Nanobody substitutions against a Cupin 2 conserved barrel domain-containing protein

Target, Cupin 2 conserved barrel domain-containing protein: MGLLPCAPHGLANRLAFLPLRSLLMNLRHPSPLAGAYALDAAEPMAVAPVSTLQVGRCWFGQGTRSPPEGFRTSAAHEIAYVLRGRLLVQTESGSFEAVAGDTLTTSPAEPHSSTALEDSEVFFVLLDPK

Starting nanobody, numbered sequentially along the chain: QVQLVESGGGPVEAGGSLRLSCAASGRTGNSLVMAWFRQAPGKEREFLSVLYWVVGATSIADSVKGRFTMSRDPAKITVYLQMNGLKPEDTAVYYCAARYLSKRYGVDDPSEYSDWGQGTQVTVSS

This is the structural model for those sequences.
Amino acid sequence: MGLLPCAPHGLANRLAFLPLRSLLMNLRHPSPLAGAYALDAAEPMAVAPVSTLQVGRCWFGQGTRSPPEGFRTSAAHEIAYVLRGRLLVQTESGSFEAVAGDTLTTSPAEPHSSTALEDSEVFFVLLDPK
Amino acid sequence: QVQLVESGGGPVEAGGSLRLSCAASGRTGNSLVMAWFRQAPGKEREFLSVLYWVVGATSIADSVKGRFTMSRDPAKITVYLQMNGLKPEDTAVYYCAARYLSKRYGVDDPSEYSDWGQGTQVTVSS
């Protein structure tokens, strides 16, 4: 919806640049947080009106691929936080590794797959559109 | 460190096939990540494919998907790039690269790879 209006101007975005590839999927590495207050937030993204929200957690044993074949698409925006492990994430625009502490966001309909390079666990939120 | 030796390049006619090999030695093991890149004259290195030794997973660049595939022989600590339907624009020096699993995030970024072979020339005639 909107930006975080109270975001500190003095905190440099520790992610120097978002990739210039205009990826629909965005990987975000955490910045260290310290002091009485600190904020590590991505730029806001636009979403369609939401009908449902689902939260969950999933486990990927090493070598597990999701989906087992091909690529997954979904009408939902997905937000995921890697609790532990390392995943190879493949999209139409490229591949990258997500590790513990990383946040992933996906736009609807972007085909993707994930393969656990290590035993991995992910917390996720799905935002289904109206 | 990992030493990498590419082989299998050479001249080939358009529409033809080649299989490149890259043998790895030195500090190998399950944490090894091996990739193929290519560089045409006057161009930057282009990512083609990656293989994660720990589980055998691979990813391939869209530009060659359906024509190129990456595989391995664990006994020889060797990866292959099978190239089918070759086109003149595939003419380039093909490089094998390696790194270890780490907190790095750019699978297609040459700067993430610490060890490189000397390259093998592929020339596709029209």

All structures and binding outcomes here came from computational prediction, and none was measured.

1. V54R+Y105R replaced Val54 in the binder's CDR2 loop and Tyr105 in CDR3. Neither had assignable contacts, as the starting design could not be placed reliably. The pair was predicted to strengthen binding and became the running best. Arg54 packed against target Gln62 and formed a salt bridge with target Glu118, while Arg105 grazed target His29, Phe96 and Glu97. Charge pairing plausibly helped, though neither substitution was tested alone.

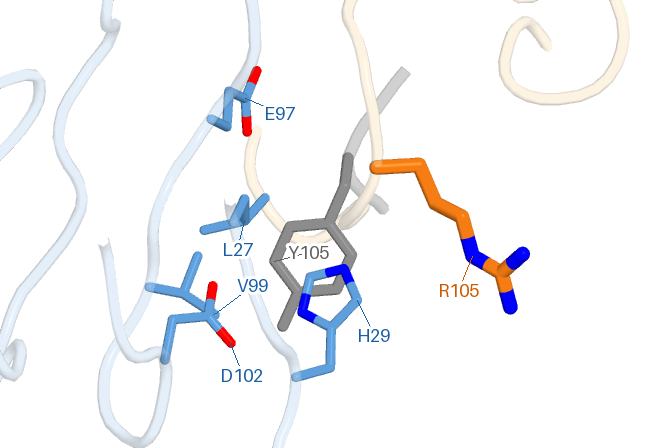
Y105R is shown with the old side chain gray, the new one orange, and target residues including His29, Glu97 and Asp102 blue. Dashes in these pictures mark polar contacts in a single prediction; a bond that most other predictions lack is treated as absent in the text.

2. R54L+S102G changed binder Arg54, which contacted target Gln62 and Glu118, and binder Ser102, which brushed target Arg86. For this mutant, predicted affinity declined, and it was dropped. Leu54 still lay against Gln62, the Gly102 backbone hydrogen-bonded to Arg86, and binder Arg105 gained packing with target Val99. Losing the Glu118 salt bridge probably outweighed these gains.

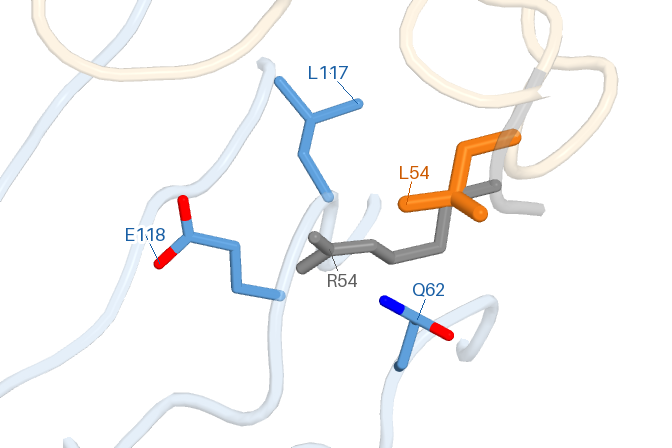
R54L is shown with target Gln62, Leu117 and Glu118.

3. V107Y+D108S replaced binder Val107, which rested on target Ser95 and Phe96, and binder Asp108, which had no stable contact. Carrying both, the nanobody was expected to bind far more weakly than the running best. No reliable pose emerged. Tyrosine may have been too large for the valine's site, or Asp108 may have supported CDR3.

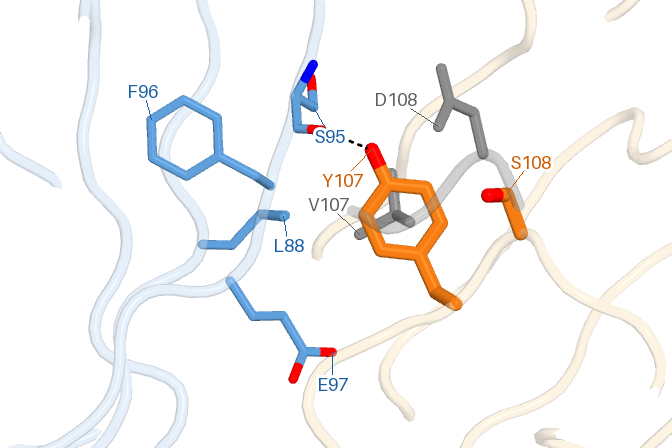
V107Y+D108S is shown with target Leu88, Ser95, Phe96 and Glu97.

4. Y52T+V55G altered CDR2. Tyr52 packed against target Leu88, Glu97 and Leu117 and hydrogen-bonded to Glu97, while Val55 lay against target Gln62, Gly63 and Leu117. The pair greatly weakened predicted binding. The binder could no longer be placed, probably because the smaller residues gave up too much packing surface.

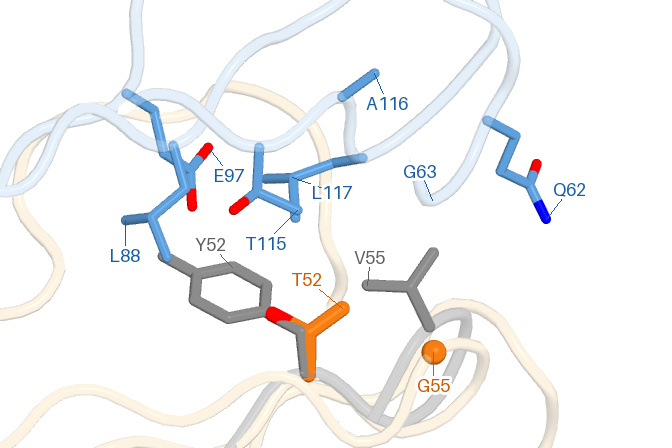
Y52T+V55G is overlaid on the earlier pose, with target residues including Gln62, Leu88, Glu97 and Leu117.

5. L101N+R104N changed two CDR3 residues that lightly touched target Arg86, with Leu101 also grazing target Glu97 and Leu117. For this mutant, computed affinity fell sharply, and no dependable pose remained. Such light contacts did not explain so large a loss.

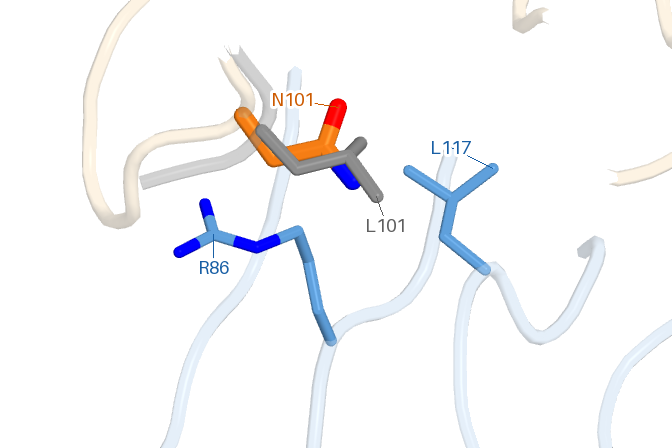
L101N is overlaid on the earlier pose, with target Arg86 and Leu117.

6. S59F+G106M replaced CDR2 Ser59, which packed against target Gln90 and hydrogen-bonded to target Ser95, and CDR3 Gly106, which had no lasting contact. The mutant was predicted to be a much weaker binder than the running best. Its placement was uncertain. Phenylalanine lacks serine's hydroxyl and may have crowded the site, although methionine could also have disturbed CDR3.

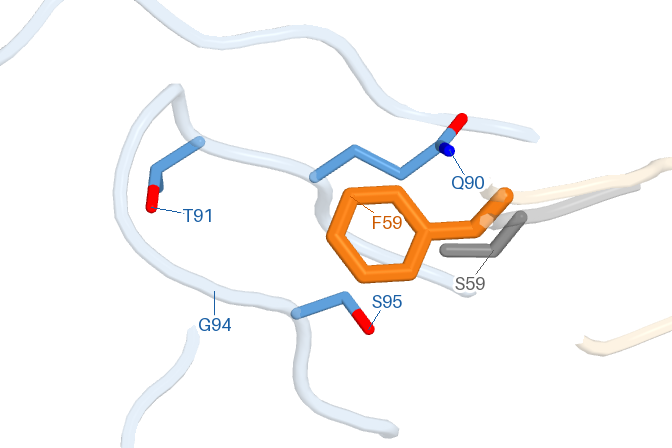
S59F is shown with target Gln90, Thr91, Gly94 and Ser95.

7. N30D+S102G changed CDR1 Asn30, which had no stable contact, and CDR3 Ser102, which brushed target Arg86. The pair strengthened modelled binding and joined the running best. Asp30 gained no contact, while the Gly102 backbone hydrogen-bonded to Arg86, perhaps helped by glycine's flexibility. The same bond appeared in mutant 2, suggesting that R54L caused that decline, though Asp30 may have contributed here.

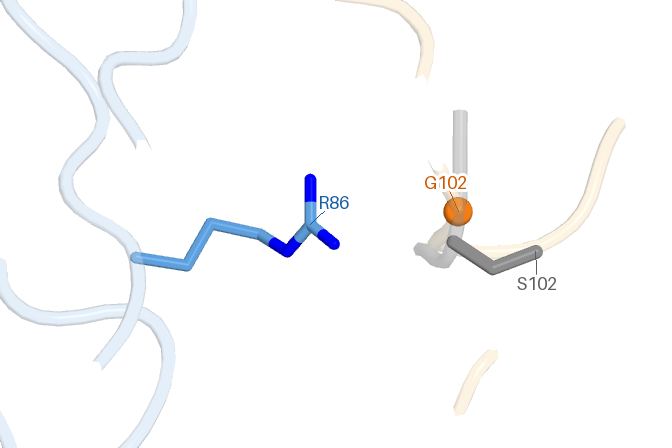
S102G is shown with target Arg86.

8. Y52L+R104P replaced binder Tyr52, which contacted target Leu88, Glu97 and Leu117, and binder Arg104, which grazed target Arg86 and Glu97. For this mutant, predicted affinity dropped steeply, leaving no trustworthy pose. Leucine cannot supply tyrosine's hydrogen bond, and proline restricts the backbone, so either could have been responsible.

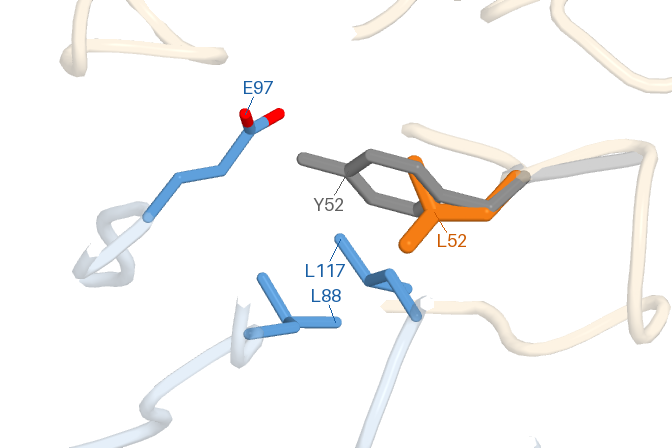
Y52L is overlaid on the earlier pose, with target Leu88, Glu97 and Leu117.

9. G102S+R105G reverted binder Gly102, whose backbone bonded to target Arg86, and removed the binder's Arg105 side chain. That arginine by now packed against target Leu27, His29 and Glu97, hydrogen-bonded to His29 and formed a salt bridge with target Asp102. The mutant was expected to bind far more weakly than the running best. It could not be placed reliably. Since Ser102 had allowed a pose in mutant 1, losing Arg105 was the likelier cause.

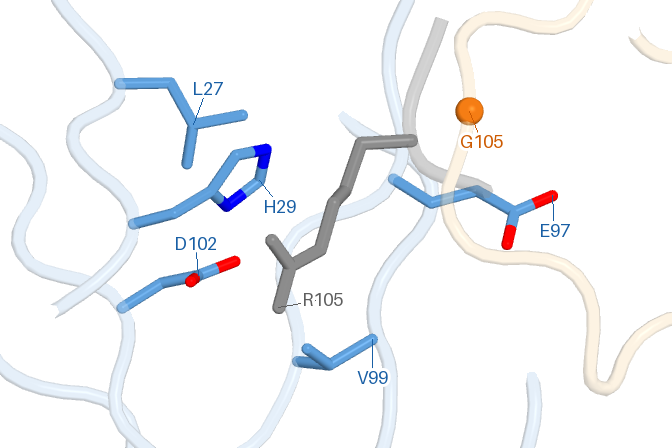
R105G is overlaid on the earlier pose, with target residues including Leu27, His29 and Asp102.

10. R54T+R99I replaced binder Arg54, which at this stage only packed against target Gln62, and CDR3 Arg99, which formed a salt bridge with target Glu97. The pair was predicted to weaken binding severely. No settled pose emerged, plausibly because two positive charges were removed near target glutamates.

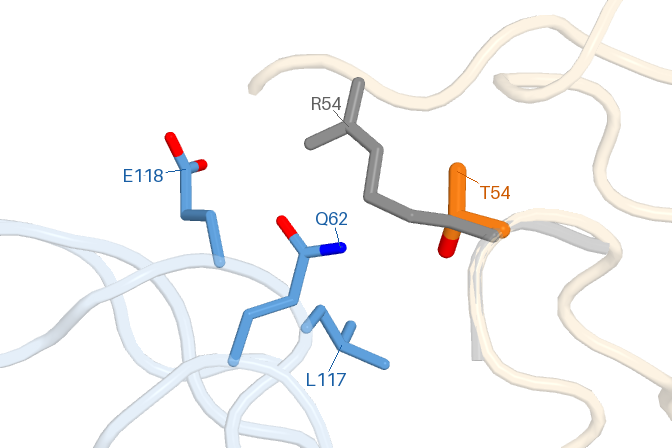
R54T is overlaid on the earlier pose, with target Gln62, Leu117 and Glu118.

11. Y52V+R104H changed binder Tyr52, seated on target Leu88, Glu97 and Leu117, and binder Arg104, lightly touching target Arg86 and Glu97. For this mutant, modelled affinity declined greatly, and the pose became unreliable. Threonine, leucine and valine had now fared alike at position 52, suggesting that the ring and hydroxyl mattered, although each came with a second substitution.

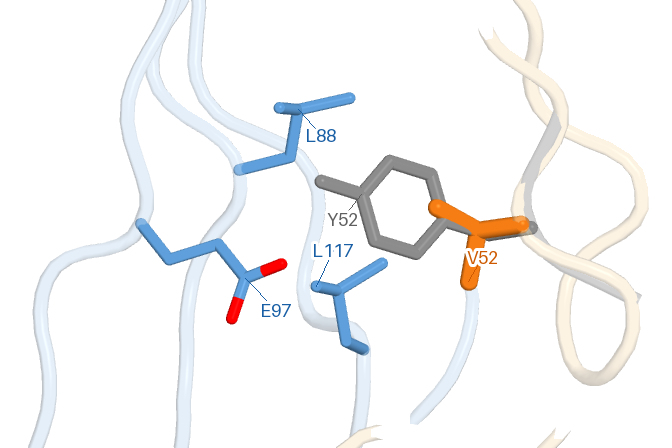
Y52V is overlaid on the earlier pose, with target Leu88, Glu97 and Leu117.

12. S59N+R105H replaced binder Ser59, which contacted target Gln90 and Ser95, and binder Arg105, which reached target Leu27, His29, Glu97 and Asp102. Carrying both, the nanobody was predicted to bind much more weakly than the running best. Its position was unresolved. Histidine is shorter than arginine and mostly neutral, so it probably could not maintain the salt bridge, and Asn59 may have added to the loss.

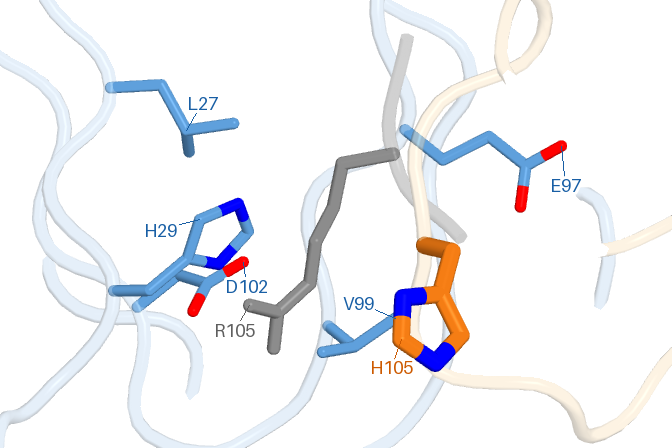
R105H is shown with target residues including His29, Glu97 and Asp102.

13. S59H+K103N changed binder Ser59, hydrogen-bonded to target Ser95 beside Gln90, and CDR3 Lys103, which brushed target Arg86. The pair greatly weakened computed binding, although a pose remained. His59 packed against Gln90 and Ser95 but hydrogen-bonded only to Gln90, and Asn103 held no contact. Losing the Ser95 bond may have contributed.

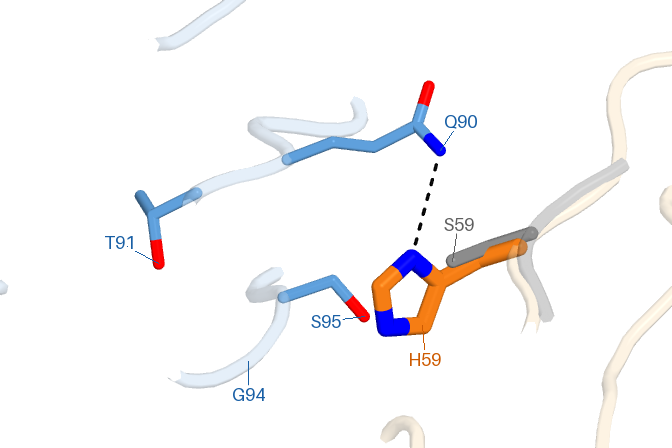
S59H is shown with target Gln90, Thr91, Gly94 and Ser95.

14. Y100H+K103G replaced CDR3 Tyr100, which had no stable contact, and binder Lys103, which grazed target Arg86. For this mutant, predicted affinity improved, and both substitutions were kept. His100 gained no contact, and Gly103 still only brushed Arg86. The contacts did not explain the gain, though removing a positive charge near Arg86 or loosening the loop might have helped. Charge alone seemed insufficient, since mutant 13 had also removed it.

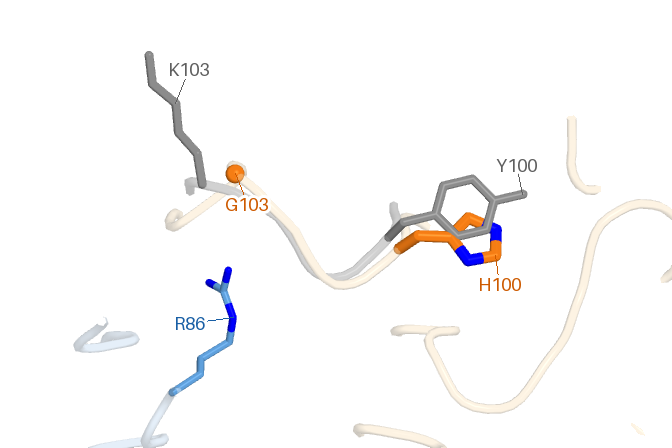
Y100H+K103G is shown with target Arg86.

15. G29D+G106S changed glycines in CDR1 and CDR3, neither in steady contact with the target. The mutant was expected to be a stronger binder than the running best and replaced it. Neither new residue made a lasting contact, but the backbone of binder Thr58 gained a hydrogen bond to target Gln90, and binder Val55 lost its packing with target Gln62. The benefit was probably indirect, through a shift in how CDR2 sat.

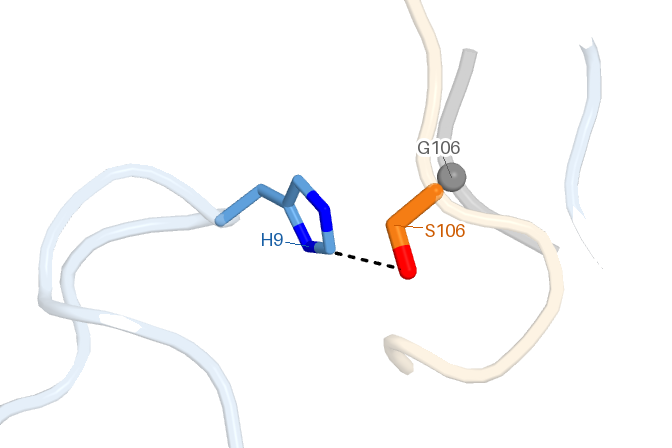
G106S is shown with target His9, with the old binder overlaid on the new pose.

16. S59N+S111F replaced binder Ser59, which contacted target Gln90 and Ser95, and CDR3 Ser111, which had no stable contact. The pair was predicted to weaken binding and was dropped. Asn59 packed against Gln90 and hydrogen-bonded to both target residues, while Phe111 gained no contact. The contacts left the decline unexplained, and an extra hydrogen bond did not guarantee improvement.

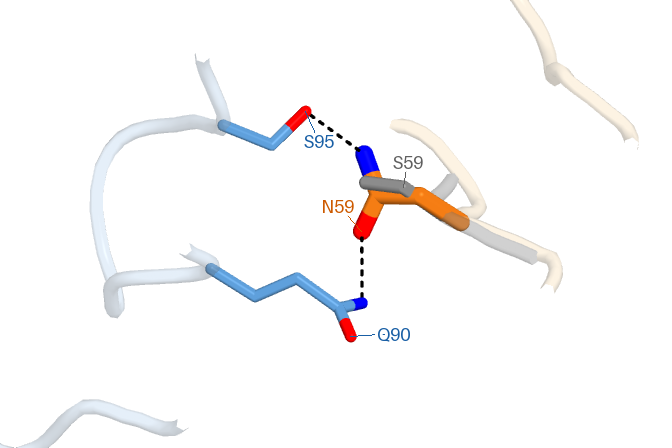
S59N is shown with target Gln90 and Ser95.

17. A57R+G103L changed CDR2 Ala57, which grazed target Leu88 and Thr115, and binder Gly103, whose backbone now hydrogen-bonded to target Arg86. For this mutant, predicted affinity fell sharply. Arg57 packed against target Thr115 and Arg65, bringing two positive charges together. Leu103 only brushed Arg86, whose hydrogen bond passed to the backbone of binder Gly102. Binder Val55 traded target Gly63 for Thr115, binder Leu101 gained packing with target Leu117, and binder Arg104 lost packing with target His29. Charge repulsion and a reshaped CDR3 were both plausible causes.

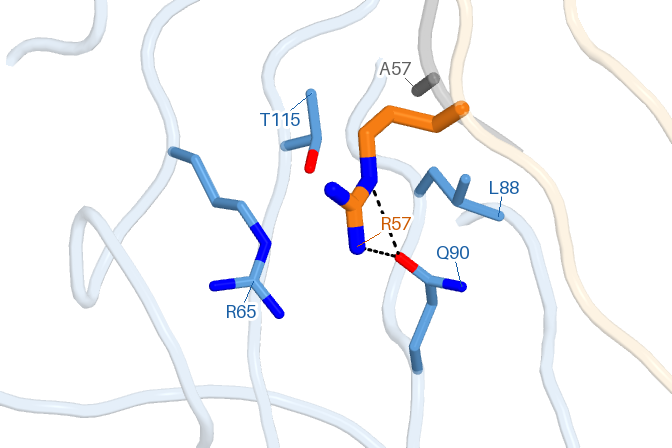
A57R is shown with target Arg65, Leu88, Gln90 and Thr115.

The overall best was mutant 15, carrying G29D+N30D+V54R+Y100H+S102G+K103G+Y105R+G106S. Its predicted binding was far better than that of the starting design, and its interface was modelled with moderate confidence.

Final sequence: QVQLVESGGGPVEAGGSLRLSCAASGRTDDSLVMAWFRQAPGKEREFLSVLYWRVGATSIADSVKGRFTMSRDPAKITVYLQMNGLKPEDTAVYYCAARHLGGRRSVDDPSEYSDWGQGTQVTVSS

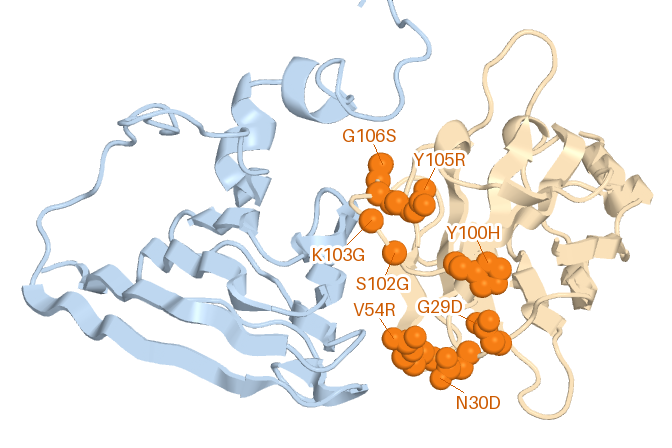
The whole final complex is shown with the target pale blue, the binder pale orange and side chains that differ from the start as orange spheres.

The predictions favored a binder that engaged this target through CDR2 and CDR3, though paired substitutions left each position's role an inference. In CDR2, they favored Tyr52, with a ring to cover target Leu88 and Leu117 and a hydroxyl to bond to target Glu97. Beside it, a long, polar Arg54 reached target Gln62 and the Leu117 backbone, and a hydrophobic Val55 rested on target Gly63 and Leu117. The binder's Thr58 backbone and small Ser59 supplied hydrogen bonds to target Gln90 and Ser95, respectively.

In CDR3, they favored arginines facing acidic residues. Binder Arg99 paired with target Glu97, and in the final model binder Arg104 held target His29 and Asp102, earlier the partners of binder Arg105, along with target Pro30, Val99 and Ala100. Glycines at binder positions 102 and 103 suited backbone bonding to target Arg86, and a compact Val107 suited target Ser95 and Phe96. The predictions argued against replacing binder Tyr52, enlarging binder Ser59 or Val107, removing the interface arginines, or placing a positive charge beside target Arg65.